# Shaping a minibinder for a bacterial DUF433 protein

A methionine, flexible and oily, sits near a charged glutamate on one helix of the target, a bacterial DUF433 domain-containing protein. A 73-residue minibinder is modelled against this mixed surface. All structures and binding effects here are computed, not measured in a laboratory.

Target sequence: MVQATEHIYIVRDDAILGGEPIIRGTRTPVRAIVESWRMGAAPEEIPQGLPHLTLAQVFDALSYYLEHQSEVNSYIERNRIPEELIDSV

Starting binder: MSEKEIEKEEQKREKKALKEFKKLLKKNGVTSEEIEKALKKNKKEAEYYLFKILKDPDTVETYFNLFLWNLRR

In silico complex, binder last:
């Protein structure tokens, strides 16, 4: 079911992307917003690429990321760890 | 589940993502010329979003929208 986080617009839904942090009411994961920001999009430009989002939602997702970097970065790296990382343990 | 079984499932998911990507390209009237232009102009961004589109069918639409914006900005 939907699980709230400490961020008003950021939730988890077990039925959506395995419970990954998403924007409430959408299927848009926080990681996609972070990736766009890292690629050089200013926060106010991100809704141009994701037009269903408001700027408030974008800032909330970036704030969530800054407080949960390890979690969001692991989602950015995909669900599956590359074989070279597996061998390093 | 074995690592080989996980890789087979990942390949099935990637094939599904490709199918969805092709549907979205057609729906939005995206040409191969547009994609080639983006790969020359904004290579890192275009390749990054293409990678994300093709790796995971559950997020194809999200990364397609970012890809399309990158193509046309």
């Amino acid at each position: 079911m939907v699980q709230a986080t400490e961020h008003i617009y950021i939730v988890r839904d077990d039925a959506i992307l395995g419970g990954e942090p998403i924007i409430r009411g959408t299927r848009t994961p926080v990681r996609a917003i972070v990736e766009s920001w890292r690629m050089g999009a200013a926060p106010e430009e991100i809704p141009q690429g994701l037009p269903h989002l408001t700027l408030a939602q974008v800032f909330d997702a970036l704030s969530y990321y800054l407080e949960h970097q390890s979690e969001v970065n692991s989602y950015i790296e995909r669900n599956r760890i590359p074989e070279e990382l597996i061998d390093s343990v | 589940m074995s690592e080989k079984e996980i890789e087979k499932e990942e390949q099935k998911r990637e094939k599904k993502a490709l199918k969805e990507f092709k549907k979205l390209l057609k729906k939005n009237g995206v040409t191969s010329e547009e994609i080639e232009k983006a790969l020359k102009k904004n290579k890192k961004e275009a390749e990054y979003y293409l990678f994300k589109i093709l790796k995971d069918p559950d997020t194809v639409e999200t990364y397609f929208n970012l890809f399309l914006w990158n193509l046309r900005r």

The starting binder meets the target through its third and fourth helices and the loop between them. Each variant makes one swap in the baseline, the best design so far.

## 1. Tyrosine 48 to leucine

Is the tyrosine 48 to leucine variant a weaker or stronger partner for the target? Weaker, by prediction. On the binder's third helix, Tyr48 lies against the target's Glu35 and Met39 and hydrogen-bonds to Glu35. With leucine, the binder has no reliable placement, which suggests that hydrophobic character alone is not enough here.

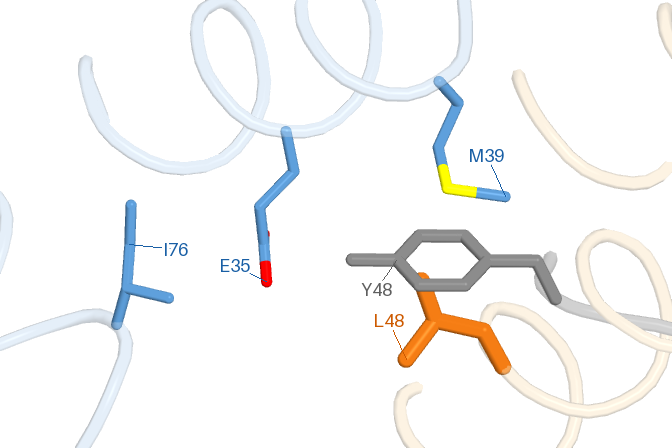
Tyrosine 48 (gray) to leucine (orange), with the target's Glu35, Met39 and Ile76 in blue. Each close-up shows one of several predicted models, with close polar atoms joined by dashes; a bond that most other predictions lack is treated as absent in the text.

## 2. Threonine 59 to aspartate

Is there any binding benefit from swapping threonine 59 to aspartate? None; it is a predicted liability. Thr59, in the binder's loop, rests against the target's Leu17, and the variant's fit is too uncertain to describe. A charged carboxylate is probably a poor neighbor for that nonpolar side chain.

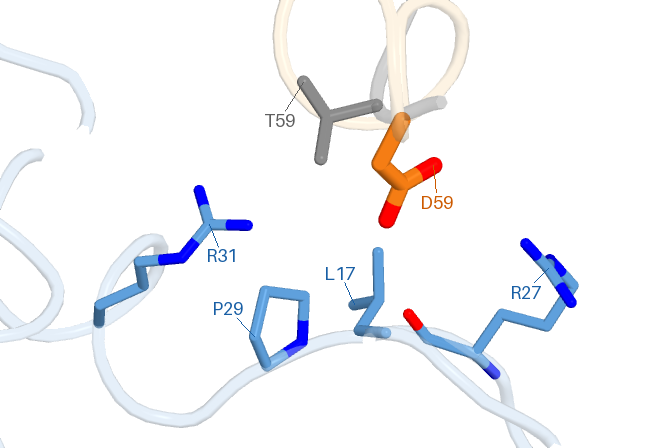
Threonine 59 to aspartate, with target residues Leu17, Arg27, Pro29 and Arg31.

## 3. Tryptophan 69 to glutamine

True or false: tryptophan 69 to glutamine weakens binding. True, predicted binding drops. Trp69, on the fourth helix, spreads across the target's Ala41, Glu45, Gln48 and Gly49 and hydrogen-bonds to Gln48. The variant yields no dependable model of the complex. Glutamine can also form hydrogen bonds, so the broad ring is the likelier loss.

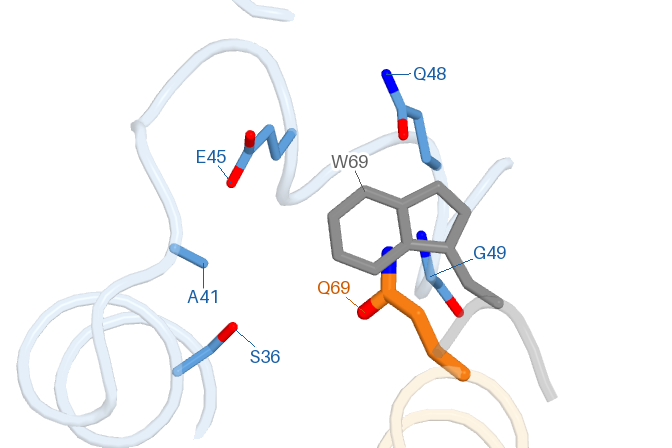
Tryptophan 69 to glutamine, with target residues Ala41, Glu45, Gln48 and Gly49.

## 4. Leucine 71 to isoleucine

Does leucine 71 to isoleucine make a weaker or stronger partner? Apparently neither, in the model. Neither side chain keeps contact with the target from this fourth-helix position. A backbone hydrogen bond appears between the binder's Asp58 and the target's Arg27 without evident advantage, and the baseline stays.

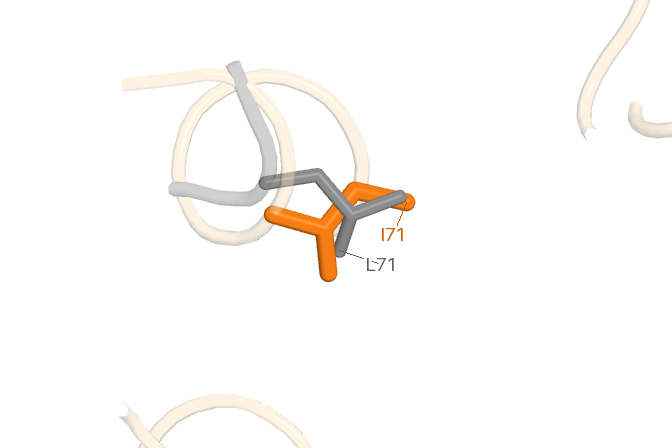
Leucine 71 to isoleucine, with no target residue near enough to draw.

## 5. Tyrosine 48 to threonine

Does binding gain anything from tyrosine 48 to threonine? No, it is expected to suffer. The tyrosine ring that covers the target's Glu35 and Met39 is gone, and the binder cannot be placed with confidence. Threonine has a hydroxyl but is much shorter, and like leucine it probably cannot replace the flat aromatic surface.

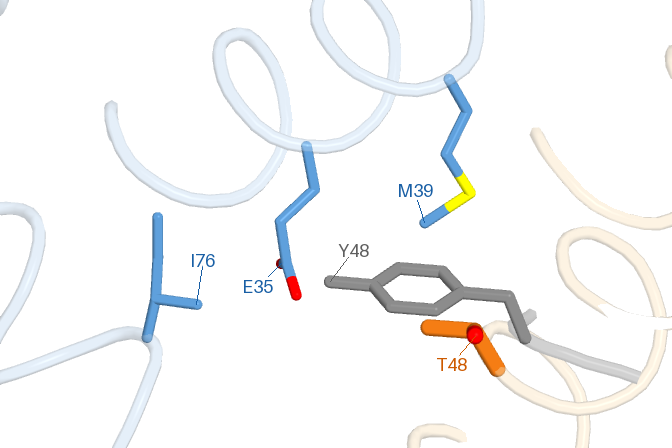
Tyrosine 48 to threonine, with target residues Glu35, Met39 and Ile76.

## 6. Lysine 52 to serine

True or false: lysine 52 to serine makes a weaker binder. False; computed binding barely shifts. Lys52, on the third helix, forms a salt bridge with the target's Glu35 and a hydrogen bond to its Ile76 backbone, but sits near the like charge of its Arg31.

Serine only grazes target Ile81, while binder Tyr49 and Phe51 gain contact with target Met39 and Val89, respectively. These gains and the relief of repulsion may offset the lost bonds. The baseline keeps lysine.

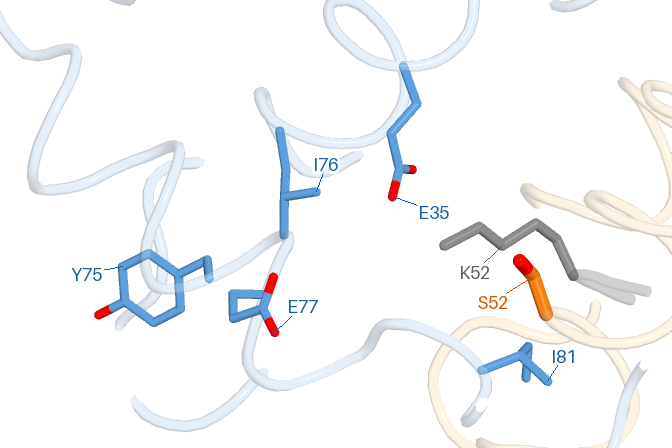
Lysine 52 to serine, with target residues Glu35, Ile76 and Ile81.

## 7. Threonine 62 to tyrosine

Is the threonine 62 to tyrosine variant a weaker or stronger partner? Far weaker, the prediction says. Thr62, on the fourth helix, lightly brushes the target's Arg27, Thr28, Pro29, Ala32 and Leu50. With tyrosine, no convincing bound arrangement emerges. Light contact with surrounding residues may signal a tight space, with no room for a large ring.

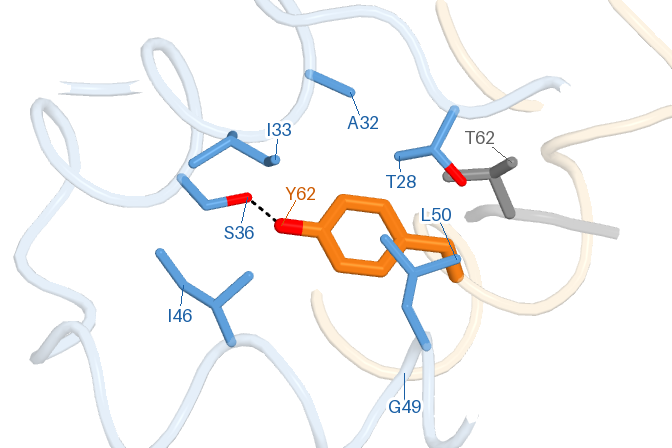
Threonine 62 to tyrosine, with target residues Thr28, Ala32, Ser36 and Leu50.

## 8. Glutamate 7 to aspartate

Any binding benefit from glutamate 7 to aspartate? No benefit and no harm are predicted. The swap shortens an acidic side chain on the first helix, and neither version steadily engages the target. The backbone hydrogen bond between binder Asp58 and target Arg27 appears again, but the swap is not kept.

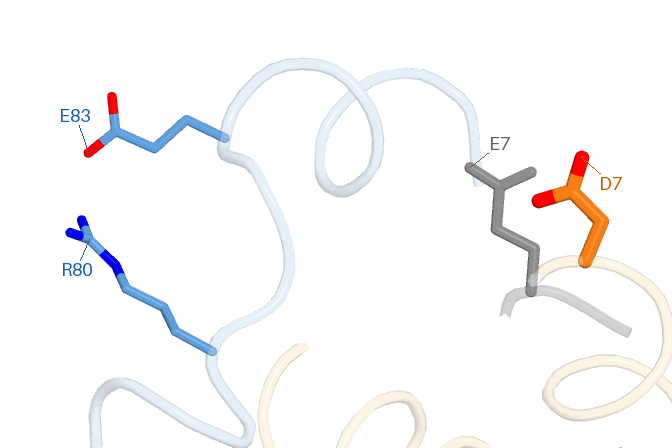
Glutamate 7 to aspartate, with target residues Arg80 and Glu83.

## 9. Phenylalanine 51 to glutamine

True or false: phenylalanine 51 to glutamine loosens the binder's hold. False; modelled binding is about the same. In this baseline, Phe51 on the third helix has no lasting contact with the target. Glutamine lies against the target's Ile81 and Ile86, but a polar amide may gain little from such oily neighbors. The starting design remains the baseline.

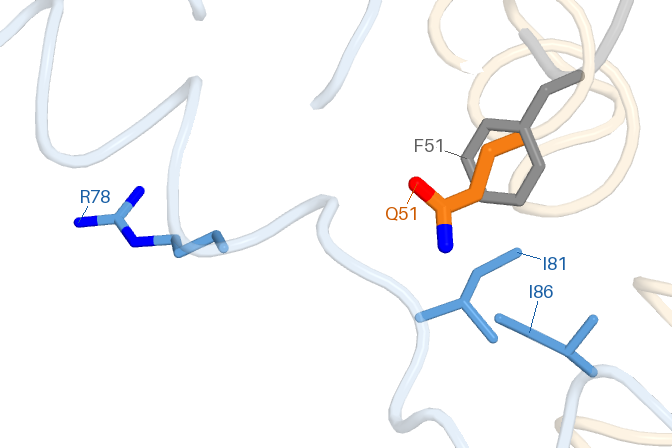
Phenylalanine 51 to glutamine, with target residues Arg78, Ile81 and Ile86.

## 10. Glutamate 47 to leucine

Does glutamate 47 to leucine give a weaker or stronger partner? Stronger, it appears from the prediction. Glu47, on the third helix, makes no consistent contact, whereas leucine nestles against Ile86 and Val89 at the end of the target chain. Covering these hydrophobic residues plausibly drives the gain.

Nearby, binder Lys43 gains a hydrogen bond to the target's Val89 backbone, Lys44 a salt bridge with its Glu83, and Tyr49 contact with its Met39. Binder Trp69 loses its hydrogen bond to target Gln48. This variant becomes the baseline.

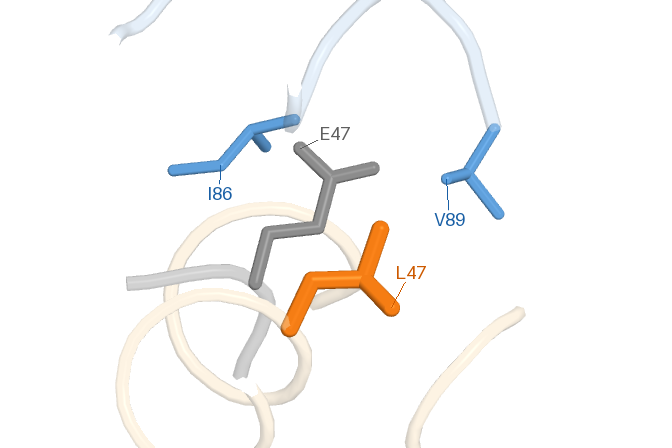
Glutamate 47 to leucine, with target residues Ile86 and Val89.

## 11. Lysine 52 to arginine

Does lysine 52 to arginine bring any binding benefit? None; the model treats it as a liability. Both side chains pair with the target's Glu35, sit near its Arg31 and hydrogen-bond to its Asn79 backbone. Arginine adds a bond to the target's Ile76 backbone and leans on Asn79 instead of Ile81, while binder Trp69 regains its bond to target Gln48. These contacts do not clearly explain the decline.

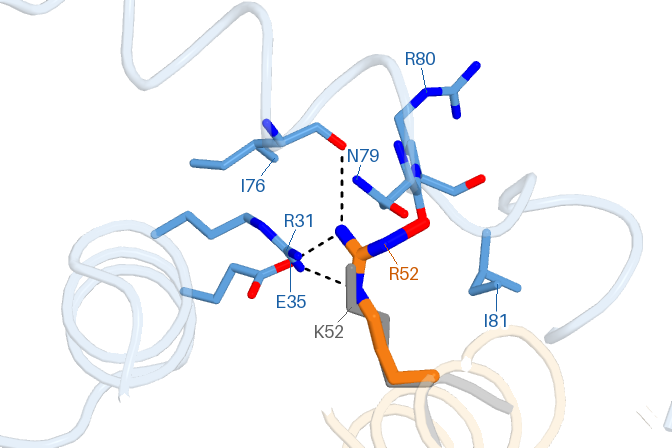
Lysine 52 to arginine, with target residues Arg31, Glu35, Ile76, Asn79 and Ile81.

## 12. Lysine 43 to arginine

True or false: lysine 43 to arginine weakens binding. False; the prediction hardly moves. From the third helix, either side chain hydrogen-bonds to the target's Val89 backbone, which may be why they are interchangeable. Binder Tyr48 loses its packing against target Glu35, and binder Asp58 its bond to target Arg27, at no evident cost. Lysine stays.

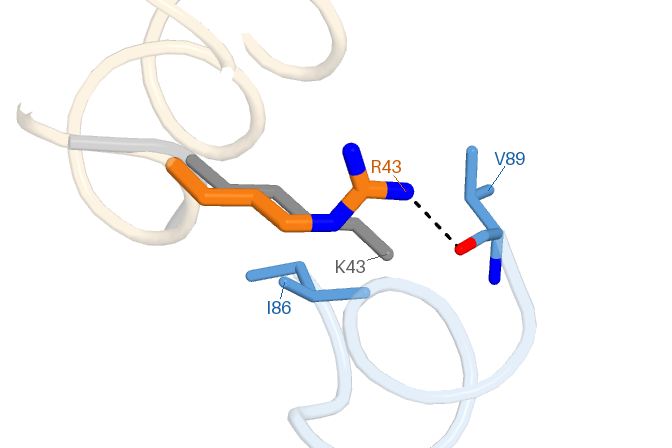
Lysine 43 to arginine, with target residues Ile86 and Val89.

## 13. Glutamate 45 to lysine

Is the glutamate 45 to lysine variant a weaker or stronger partner? Neither, as computed. Both residues reach from the third helix to the target's Met39, suggesting that this contact depends on the carbon stem more than the charge. Binder Thr59 gains contact with target Pro29, while Tyr48 and Asp58 lose the same contacts as in the previous variant. The baseline is unchanged.

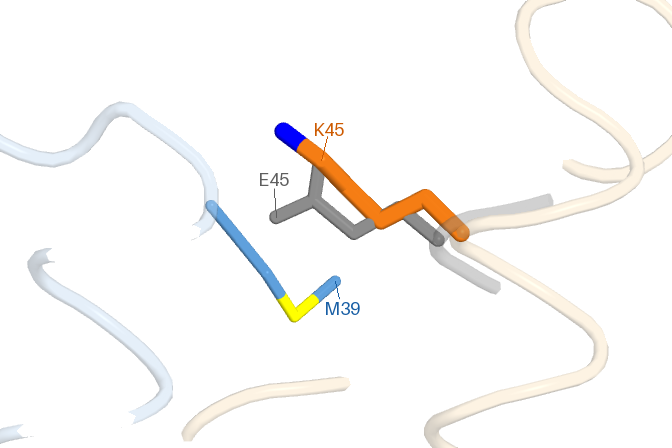
Glutamate 45 to lysine, with target residue Met39.

## 14. Phenylalanine 51 to tyrosine

Is there a binding benefit from phenylalanine 51 to tyrosine? No, there is a predicted cost. With Leu47 in the baseline, Phe51 now lies against the target's Ile81, Leu85, Ile86 and Val89. Tyrosine keeps Ile81 and Leu85 and reaches Pro82, but leaves Ile86 and Val89. Among other shifts, binder Lys44 loses its salt bridge with target Glu83. The added hydroxyl may displace the ring from this nonpolar patch.

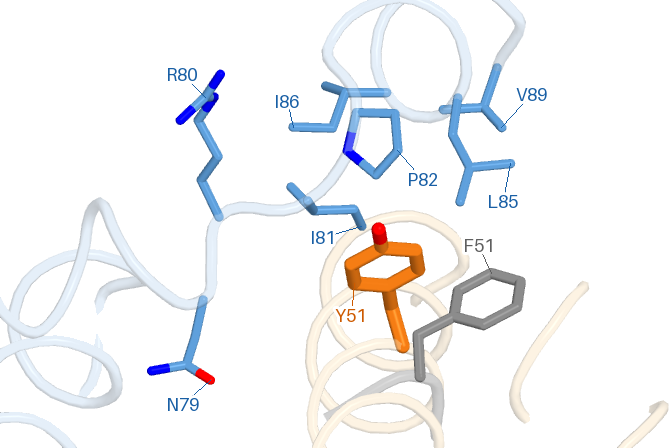
Phenylalanine 51 to tyrosine, with target residues Ile81, Pro82, Leu85, Ile86 and Val89.

## 15. Lysine 43 to glutamate

True or false: lysine 43 to glutamate makes a weaker binder. True, according to the model. The hydrogen bond to the target's Val89 backbone disappears, and glutamate finds no stable contact in its place. Lysine and arginine can both donate to a backbone oxygen, whereas a carboxylate cannot, which likely explains the difference.

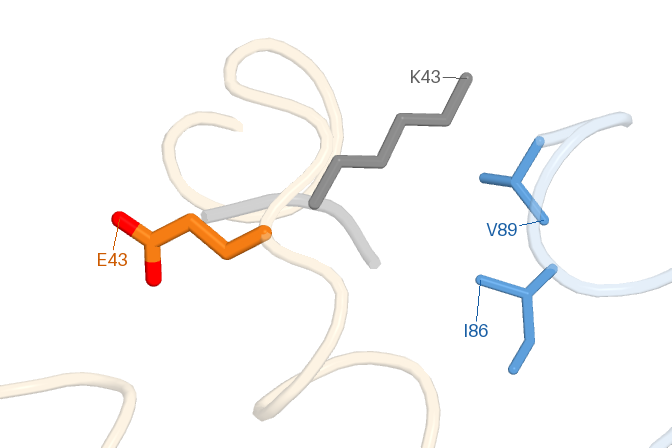
Lysine 43 to glutamate, with target residues Ile86 and Val89.

## 16. Tyrosine 48 to phenylalanine

Does tyrosine 48 to phenylalanine make a weaker or stronger partner? Far stronger, by prediction. The ring still lies against the target's Glu35, Met39, Ile81 and Ile86, and only the hydroxyl and its hydrogen bond to Glu35 are lost.

Taken with the leucine and threonine variants, this suggests that the aromatic ring is what counts. Burying the hydroxyl may cost more than its hydrogen bond repays. Phe48 joins Leu47 in the baseline.

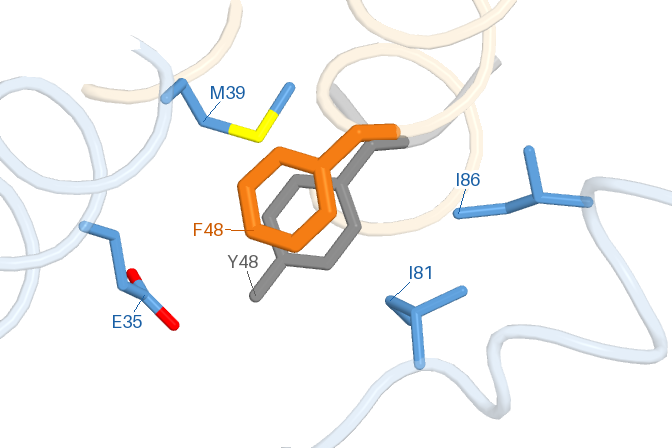
Tyrosine 48 to phenylalanine, with target residues Glu35, Met39, Ile81 and Ile86.

## 17. Tryptophan 69 to tyrosine

Any binding benefit from tryptophan 69 to tyrosine? None; computed binding weakens. Like tryptophan in this baseline, tyrosine touches the target's Glu45, Gln48 and Gly49 and hydrogen-bonds to Gln48, but it no longer reaches Ala41. Target Glu45 gains a hydrogen bond from the tyrosine and a salt bridge with binder Arg73. These polar additions seem unable to make up for the smaller ring.

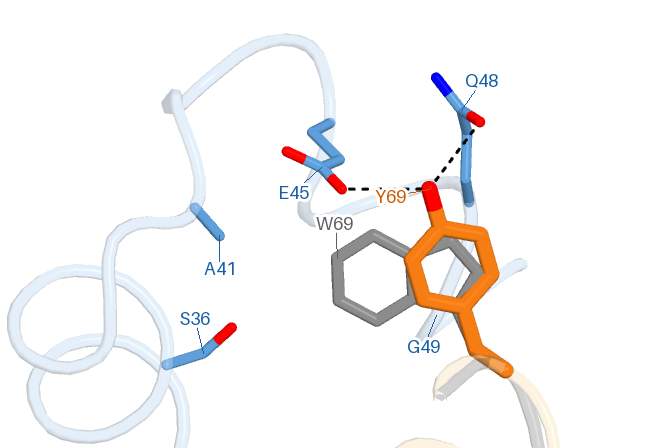
Tryptophan 69 to tyrosine, with target residues Ala41, Glu45, Gln48 and Gly49.

## 18. Asparagine 65 to serine

True or false: asparagine 65 to serine weakens binding. False, predicted binding grows stronger. Asn65, on the fourth helix, only skims the target's Gly49 and Leu50. Serine hydrogen-bonds to the Gly49 backbone. Glycine leaves its backbone accessible, and a short hydroxyl side chain probably fits there better than a longer amide. The swap is kept.

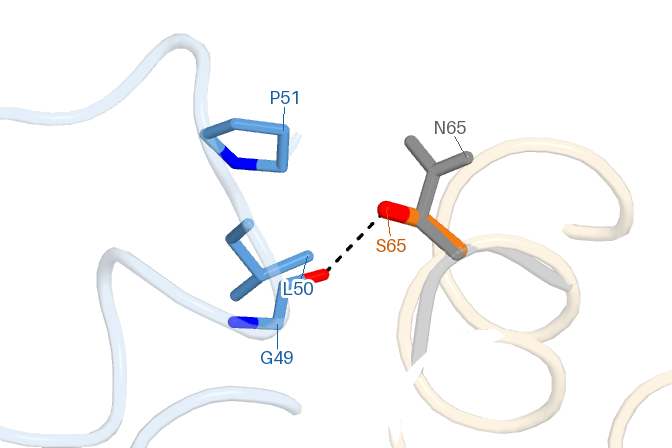
Asparagine 65 to serine, with target residues Gly49, Leu50 and Pro51.

## What this target wants from a binder

The best design combines glutamate 47 to leucine, tyrosine 48 to phenylalanine and asparagine 65 to serine. It is predicted to bind far better than the start, with a confidently modelled interface.

Final binder: MSEKEIEKEEQKREKKALKEFKKLLKKNGVTSEEIEKALKKNKKEALFYLFKILKDPDTVETYFSLFLWNLRR

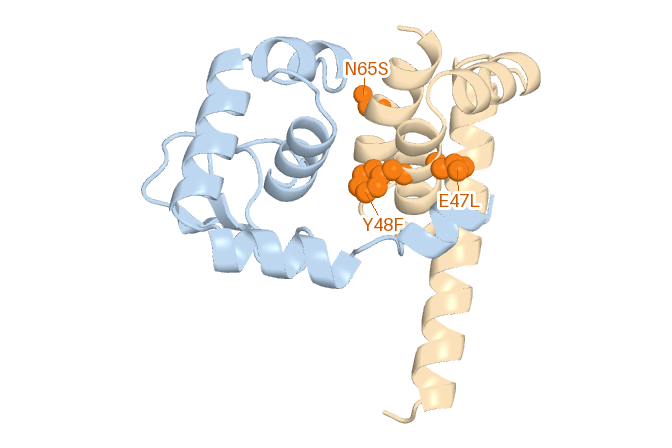
The final complex, with the target pale blue, the binder pale orange and the side chains that differ from the start as orange spheres.

On the binder's third helix, the predictions favor a nonpolar cluster: Phe48 over the target's Glu35, Met39 and Ile86, Leu47 against its Ile86 and Val89, and Phe51 along the same hydrophobic tail. Around this cluster they favor a positive hydrogen-bond donor at binder position 43 and lysine over arginine at 52, while position 45 accepts either charge.

In the binder's loop and fourth helix, they favor uncharged Thr59 beside target Leu17, a compact residue at 62, Ser65 bonding to the target's Gly49 backbone, and the broad ring of Trp69. Binder Tyr63 hydrogen-bonds to target Arg31 and Glu35, and binder Leu66 covers target Gly49 and Leu50, though no variant tests either.

The predictions argue against ring hydroxyls at binder positions 48 and 51, nonaromatic residues at 48, negative charge at 43 or 59, bulk at 62 and smaller side chains at 69. On this surface, they generally favor well-fitted nonpolar contact over extra hydrogen bonds gained at its expense.